# Fitting a nanobody to a yeast glutaredoxin domain

A tryptophan sits in a loop just ahead of a helix bearing a proline, an aspartate, a histidine and a tyrosine. This patch belongs to the target, a glutaredoxin domain-containing protein from Saccharomycetales yeasts. The binder is a 120-residue nanobody (VHH).

Target sequence: MASVTYLKKAQAYIDNNQYFAISKSWCPDCHYLVAILKKYGVLNKFEILELDKLKDQKEAFELEKAFTQLSGRKWVPTIWANGKYFGTEQDLKKYESLDQTEEIFKKNGLL

Starting binder: EVQLVESGGGVVQPGGSLRLSCAASGFTFSSYTFYWYRQAAGIERELIAAINSLGFAAYVDSVKGRFTISRDNSENTMYLQMNSLRAEDTGLYYCATGESRRSYDDPEYWGQGTLVTVSS

Here is the predicted structure of the unmutated complex.
Amino acid sequence: MASVTYLKKAQAYIDNNQYFAISKSWCPDCHYLVAILKKYGVLNKFEILELDKLKDQKEAFELEKAFTQLSGRKWVPTIWANGKYFGTEQDLKKYESLDQTEEIFKKNGLL
Amino acid sequence: EVQLVESGGGVVQPGGSLRLSCAASGFTFSSYTFYWYRQAAGIERELIAAINSLGFAAYVDSVKGRFTISRDNSENTMYLQMNSLRAEDTGLYYCATGESRRSYDDPEYWGQGTLVTVSS
């Protein structure tokens, strides 16, 4: 269970960045996310927090617990858009297979 | 029923190369993410590389640029090409996998490991 302090910090990342994701540099699914964002020319609109690259790893552990509580799942990459849970790379894989990604990004103001 | 068998370990001089293989059976290989971990004596296993079902790869900093993970779905085999080997790369190398619905940092299935020794 995450502390109130770290829940507030995690929520601030989500609230202060219109398009936000948590990531880890050694996660191939996070590389897939970046590739999809590049494909649609929207990578520069995202704030992506690489948890494994944070200077204070004790803080990174507590933040991941907080993001896990907010999303309901310990997972990277996890994406928020417009202050709301958007999904993970699994949702993007689905949208790509159904040719729906452009439509979804437009609905969320990305395109 | 899920089996992972590593091979290709051995003794090599610093600067040398080895190619590890991980043969998989008992499941649909093409739908899984595969991992290489290594374990030096007296240290916990550490993740070093991963490759997902779409072929996207990721590496920890200590091996980035020297190691290459790959997969051949037709042979149900994952590979780790290790170049520019260093003494600190010595250890037991494990392949691992698990369902995509679980945490990626907690693989469900493990091989028995293959030993890599880098020494002059």

All structures and binding changes here are computed, and none has been checked by experiment. Numbering runs sequentially along each chain, without an antibody scheme. Each mutant is compared with the parent sequence, meaning the best design so far.

## 1. F56I

Problem: Is F56I predicted to strengthen the binder's hold on the target?

Solution: No, predicted binding gets far weaker. Phe56, in the binder's CDR2, lies against target Pro28, His31, Tyr32 and Ala35. Isoleucine yields no reliable complex, perhaps because a branched chain cannot cover this helical surface as a flat ring does. Phe56 stays.

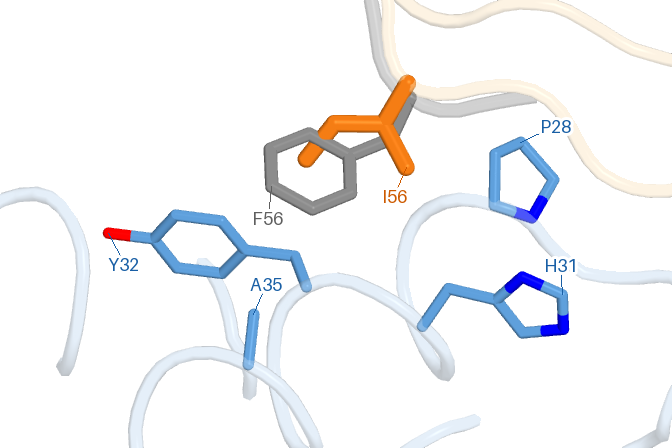
F56I, with the old side chain gray, the new one orange, and target Pro28, His31, Tyr32 and Ala35 blue. Here and below, any dashes link polar atoms that lie close in one sampled model; the text counts only contacts that most of the models share.

## 2. F56Y

Problem: Is the design a worse predicted binder after F56Y?

Solution: No, it is expected to bind about the same. Tyrosine keeps the ring and meets the same target residues, while its hydroxyl brings no evident benefit. The parent sequence is unchanged.

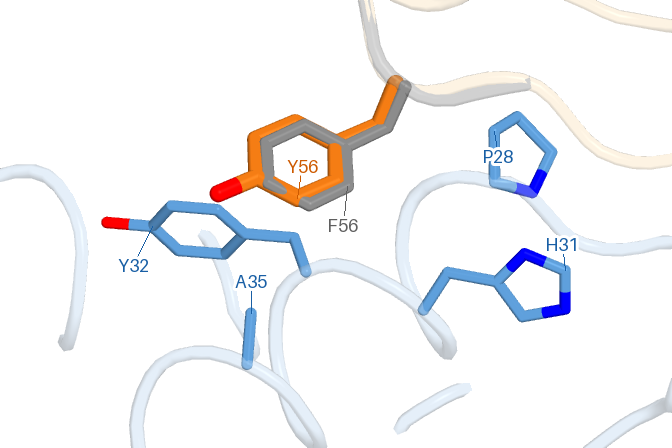
F56Y beside target Pro28, His31, Tyr32 and Ala35.

## 3. F56V

Problem: Is modelled binding preserved, improved or reduced following F56V?

Solution: Greatly reduced, and the mutant cannot be placed with confidence. Valine is hydrophobic but probably too short to span the target helix from Pro28 to Ala35. The substitution is dropped.

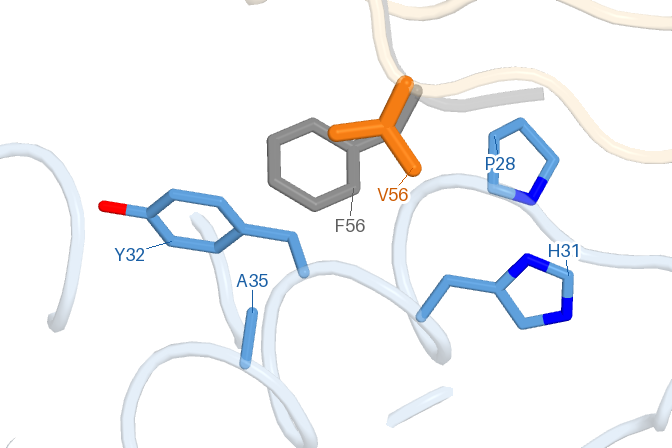
F56V with target Pro28, His31, Tyr32 and Ala35.

## 4. F56R

Problem: Is the F56R mutant expected to bind less or more avidly than the parent sequence?

Solution: Far less avidly, with no dependable bound structure. A flexible, charged chain seems a poor replacement for a ring resting on the target's proline and aromatic side chains. The binder keeps Phe56.

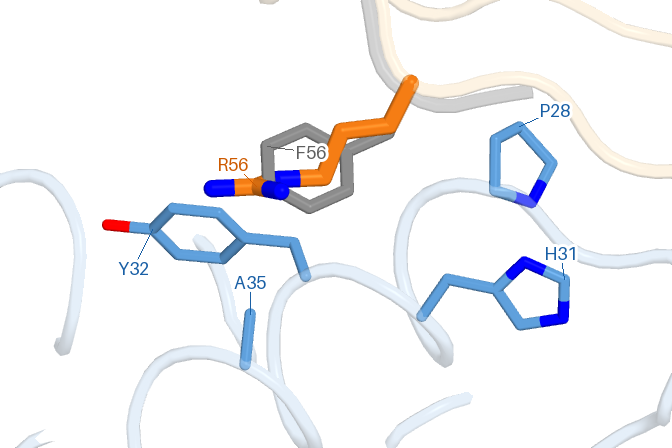
F56R laid onto the parent's pose, near target Pro28, His31, Tyr32 and Ala35.

## 5. A50F

Problem: Is the A50F mutant a stronger predicted binder than the parent sequence?

Solution: No, weaker. The methyl group of CDR2 Ala50 touches target Pro28. A phenyl ring may overcrowd that spot, although the mutant's placement is too uncertain to show this. Ala50 is retained.

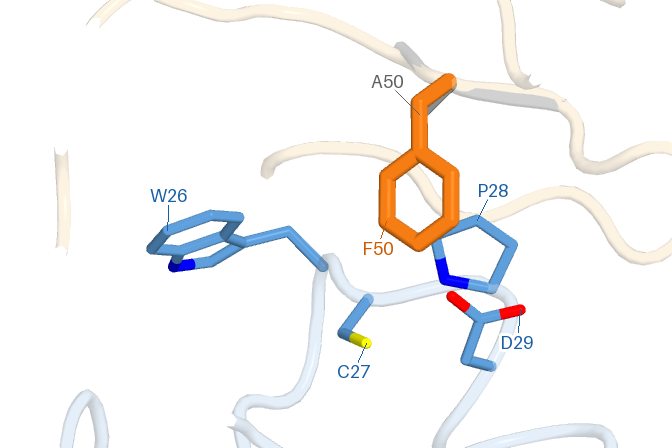
A50F laid onto the parent's pose, near target Trp26, Cys27, Pro28 and Asp29.

## 6. Y104W

Problem: Does Y104W strengthen the binder's modelled grip?

Solution: No, predicted binding gets weaker. In CDR3, Tyr104 hydrogen-bonds to target Lys24 and nestles against Lys24, Trp26 and Val76. Tryptophan instead leans on target Lys74, whose salt bridge with binder Asp105 disappears. The larger ring, lacking the hydroxyl, apparently rearranges this region at a cost. Tyr104 stays.

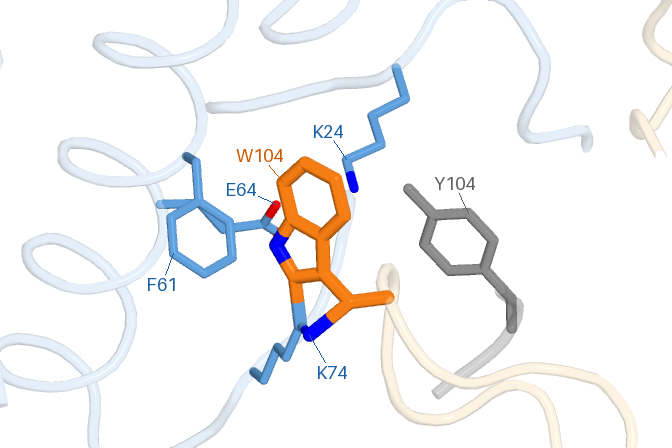
Y104W with the old binder laid onto the new pose, near target Lys24, Phe61, Glu64 and Lys74.

## 7. L54R+Y59I

Problem: Is the design expected to bind worse after L54R+Y59I?

Solution: Yes, far worse. In CDR2, Leu54 rests against target Tyr32 and Lys93, while Tyr59 only grazes target Ser25 and Trp26. The mutant has no trustworthy pose. Arginine might repel Lys93, or losing Tyr59 might unsettle the binder, but the effects cannot be separated. Neither substitution is kept.

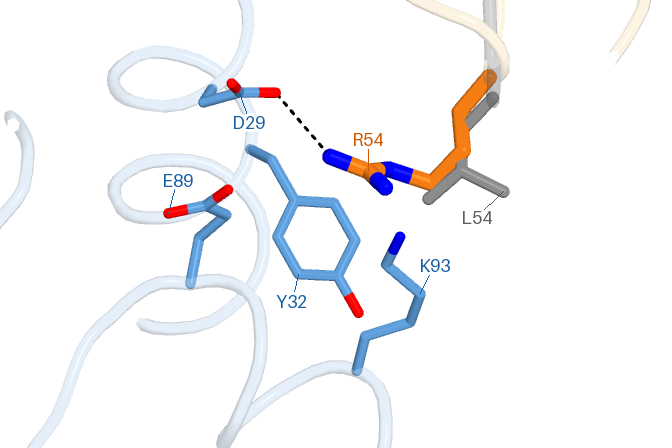
L54R among target Asp29, Tyr32, Glu89 and Lys93.

## 8. S53T

Problem: Is computed binding preserved, improved or reduced following S53T?

Solution: Preserved. Serine and threonine at this CDR2 position both just brush target Lys93, so the extra methyl probably has little to engage. Elsewhere, binder Arg101 gains a backbone hydrogen bond to target Arg73 without a clear benefit. The parent sequence stands.

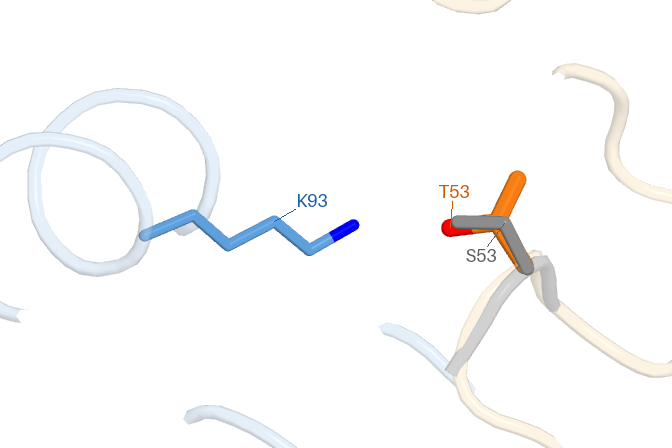
S53T next to target Lys93.

## 9. N52Y+A57L

Problem: Is the N52Y+A57L mutant predicted to bind less or more avidly?

Solution: Far less avidly. In the parent's CDR2, Asn52 touches target Pro28 and hydrogen-bonds to Asp29, while the backbone of binder Ala57 bonds to target His31. No convincing complex forms with both enlarged. Crowding is plausible, but either substitution could be responsible, and both are discarded.

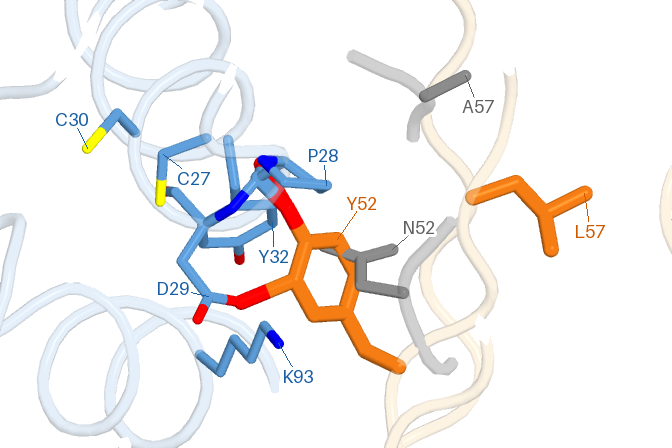
N52Y+A57L near target Pro28, Asp29, Tyr32 and Lys93.

## 10. N52W

Problem: Is the N52W mutant a stronger binder in the prediction?

Solution: No, far weaker, and its position on the target is unresolved. Asparagine's compact amide can donate a hydrogen bond to target Asp29 while fitting beside Pro28. A bulky indole probably cannot do both. Asn52 remains.

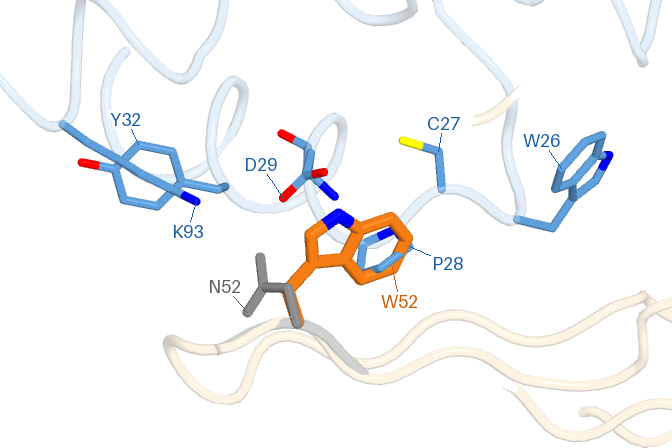
N52W laid onto the parent's pose, near target Trp26, Pro28, Asp29 and Tyr32.

## 11. G98R

Problem: Is G98R expected to tighten the binder's hold?

Solution: Yes, it strengthens predicted binding. Gly98 in CDR3 has no steady contact with the target. Arginine reaches target Asp29 to form a salt bridge and lies against Trp75, a sensible setting for a flat, positive guanidinium group. Binder Tyr104 also gains a hydrogen bond to target Glu64 and contact with Lys74. This mutant becomes the parent sequence.

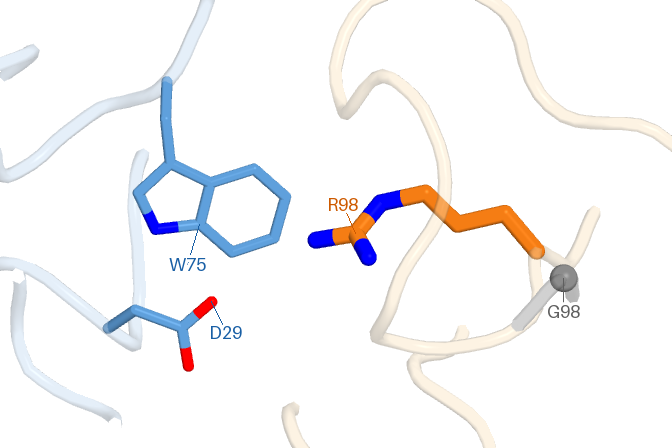
G98R with target Asp29 and Trp75.

## 12. L54V

Problem: Is the binder predicted to be worse after L54V?

Solution: Yes, worse. Leu54 contacts target Tyr32 and Lys93, whereas valine only skims Lys93. Binder Arg98 also loses its contact with target Trp75. Leucine's extra carbon seems to supply the reach needed to meet the tyrosine ring and the lysine chain. Leu54 stays.

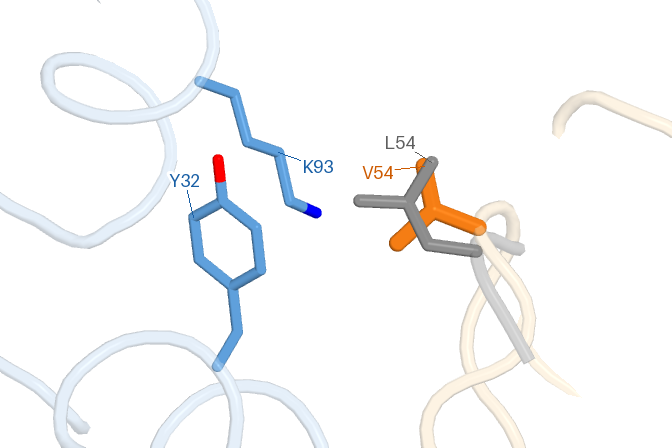
L54V near target Tyr32 and Lys93.

## 13. F56Y

Problem: With Arg98 now in the binder, is predicted binding preserved, improved or reduced following F56Y?

Solution: Preserved. Either ring covers target Pro28, His31, Tyr32 and Ala35, again suggesting that the aromatic surface matters more than the hydroxyl. The parent sequence keeps phenylalanine.

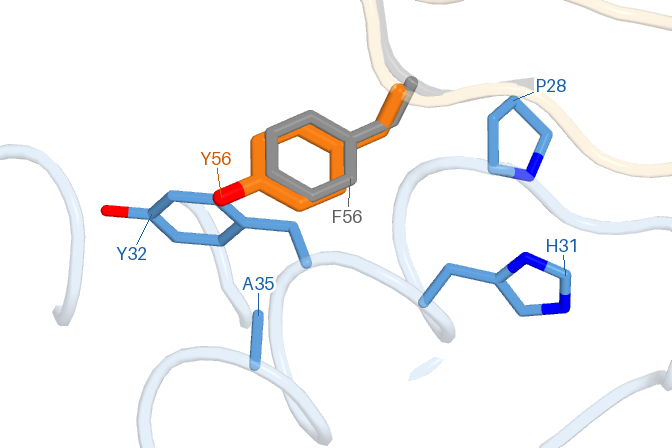
F56Y alongside target Pro28, His31, Tyr32 and Ala35.

## 14. R101L

Problem: Does the R101L mutant bind less or more avidly in the model?

Solution: About equally avidly. CDR3 Arg101 makes only glancing contact with target Arg73 and Gln90, while leucine settles against Gln90. Neither that closer fit nor the removal of a positive charge appears to count for much. The substitution is not carried forward.

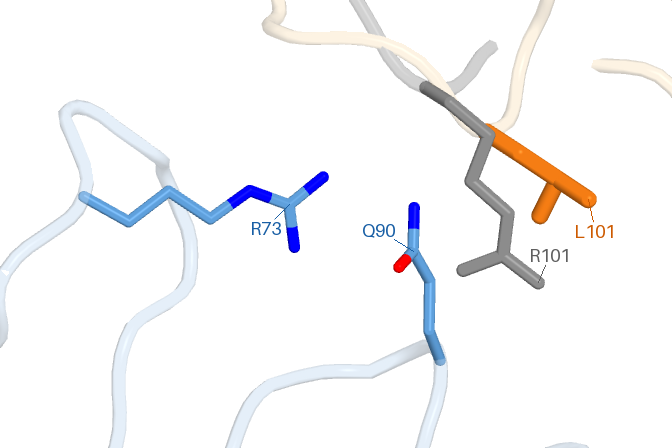
R101L beside target Arg73 and Gln90.

## 15. A58G

Problem: Is the A58G mutant a stronger predicted binder than the parent sequence?

Solution: Yes, far stronger. CDR2 Ala58 presses against target Trp26, Cys27 and Pro28, whereas glycine only lightly meets Trp26, Pro28 and His31. The contacts alone do not explain the gain. The methyl may have been slightly in the way, or glycine may allow a more comfortable backbone shape. A58G joins G98R in the parent sequence.

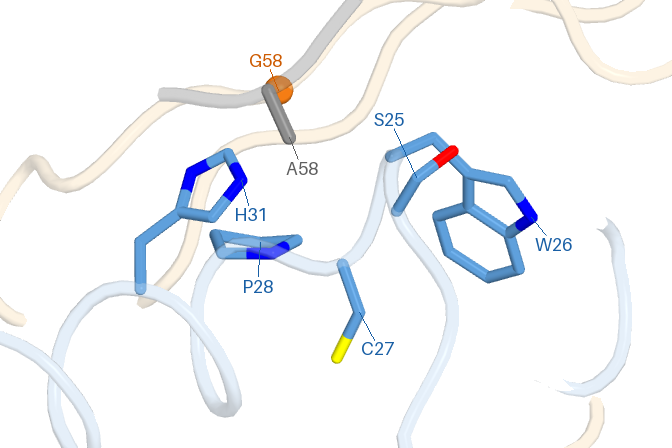
A58G near target Ser25, Trp26, Cys27, Pro28 and His31.

## 16. G58T

Problem: Does G58T strengthen the computed hold on the target?

Solution: No, predicted binding gets far weaker, and no reliable pose remains. Threonine puts a branched side chain where glycine passes close to target Trp26, Pro28 and His31. Together with the alanine result, this suggests very little room. Gly58 is kept.

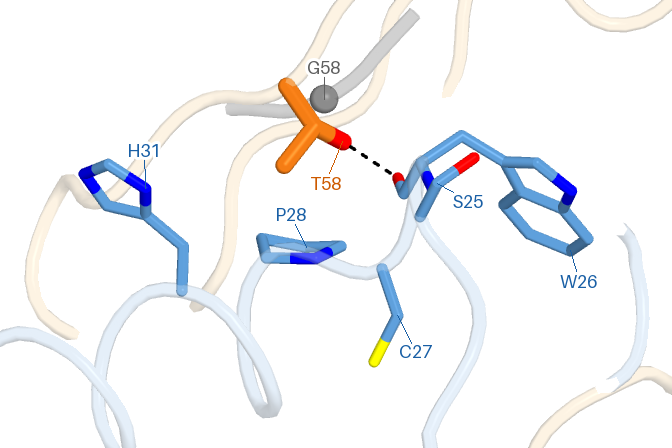
G58T near target Ser25, Trp26, Cys27, Pro28 and His31.

## 17. A50V

Problem: Is the design a worse predicted binder after A50V?

Solution: Yes, worse. Alanine and valine both contact target Trp26 and Pro28, so no lost partner accounts for the decline. Since phenylalanine also fares poorly here, a limit on size is the likely reason. Ala50 stays.

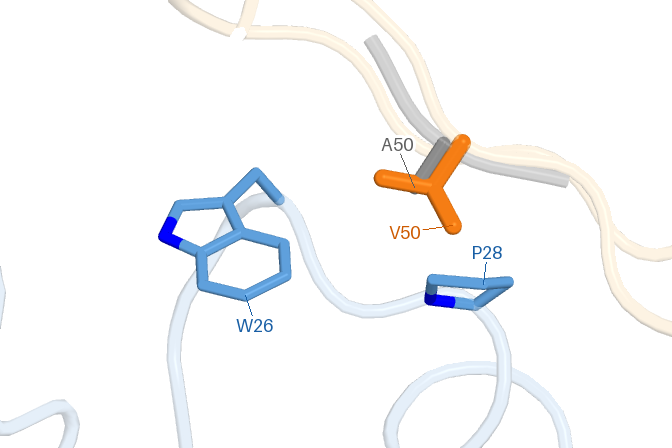
A50V beside target Trp26 and Pro28.

## 18. F56Y+S100I

Problem: Is modelled binding preserved, improved or reduced following F56Y+S100I?

Solution: Improved. Tyr56 keeps the ring's contacts with target Pro28, His31, Tyr32 and Ala35, and CDR3 Ile100 keeps serine's backbone hydrogen bond to target Gln90. These unchanged contacts leave the gain unexplained. F56Y alone is neutral in earlier parents, but S100I is never tested alone, so the credit belongs to the pair. Both enter the parent sequence.

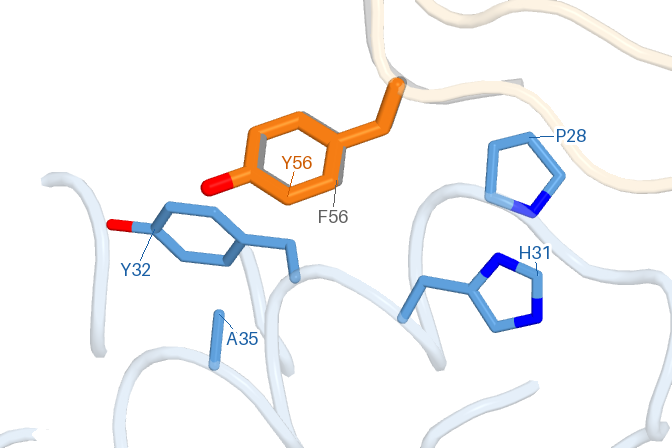
F56Y with target Pro28, His31, Tyr32 and Ala35.

## 19. R102E

Problem: Is the R102E mutant expected to bind less or more avidly than the parent sequence?

Solution: Less avidly. Glutamate might seem a natural partner for target Arg73, but this CDR3 position bonds to it through the backbone both before and after. Elsewhere, binder Tyr104 gains a backbone hydrogen bond with target Lys74 and contacts with Trp75 and Val76. However, binder Ala50 and Val60 lose target Trp26, and binder Arg98 loses its salt bridge to target Asp29. The losses seem to outweigh the gains, and Arg102 stays.

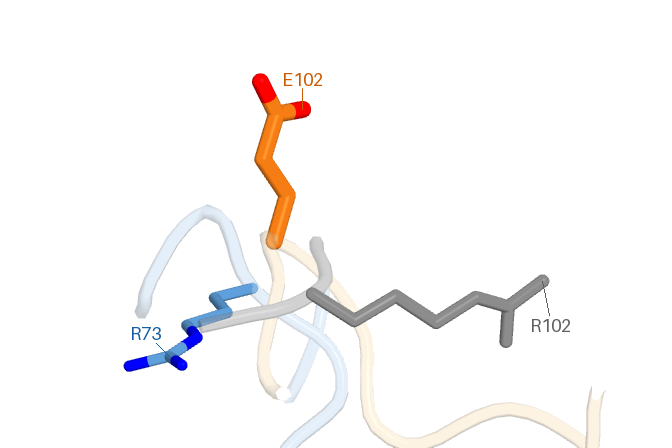
R102E with the old binder laid onto the new pose, beside target Arg73.

## What this target wants from a binder

The best design carries F56Y+A58G+G98R+S100I. It is predicted to bind far better than the starting nanobody, and its interface is modelled with confidence.

Final binder: EVQLVESGGGVVQPGGSLRLSCAASGFTFSSYTFYWYRQAAGIERELIAAINSLGYAGYVDSVKGRFTISRDNSENTMYLQMNSLRAEDTGLYYCATREIRRSYDDPEYWGQGTLVTVSS

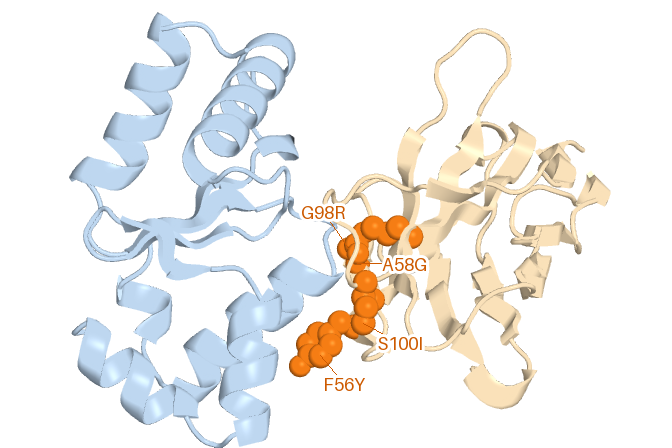
The final complex, with the target pale blue, the binder pale orange and the side chains that differ from the start as orange spheres.

The predictions favor a CDR2 that fits closely around target Trp26 and the helix that follows. Binder position 56 wants an aromatic ring, phenylalanine or tyrosine, across target Pro28, His31, Tyr32 and Ala35. Nearby, small residues do best: alanine at 50 and especially glycine at 58. Binder Asn52 supplies a compact hydrogen-bond donor for target Asp29, and binder Leu54 has the length to reach target Tyr32 and Lys93.

In CDR3, the predictions favor arginine at 98, facing target Asp29 and Trp75, and tyrosine over tryptophan at 104. Binder Ile100 is favored in company with Tyr56, while positions 53 and 101 tolerate the substitutions tried.

Other contacts in the final model are not tested by substitution. Framework Leu47 and Val60 meet target Trp26, and framework Asp61 pairs with target Lys53. Binder Asp105 and Asp106 both form salt bridges with target Lys74, although Asp105 also lies near the like charge of target Glu64.

The predictions argue against removing the binder's ring at 56, adding bulk at 50, 52 or 58, shortening 54, or reversing the charge at 102. They favor small side chains where the two proteins approach closely, a ring over the target helix, and a long, positive side chain within reach of its aspartate.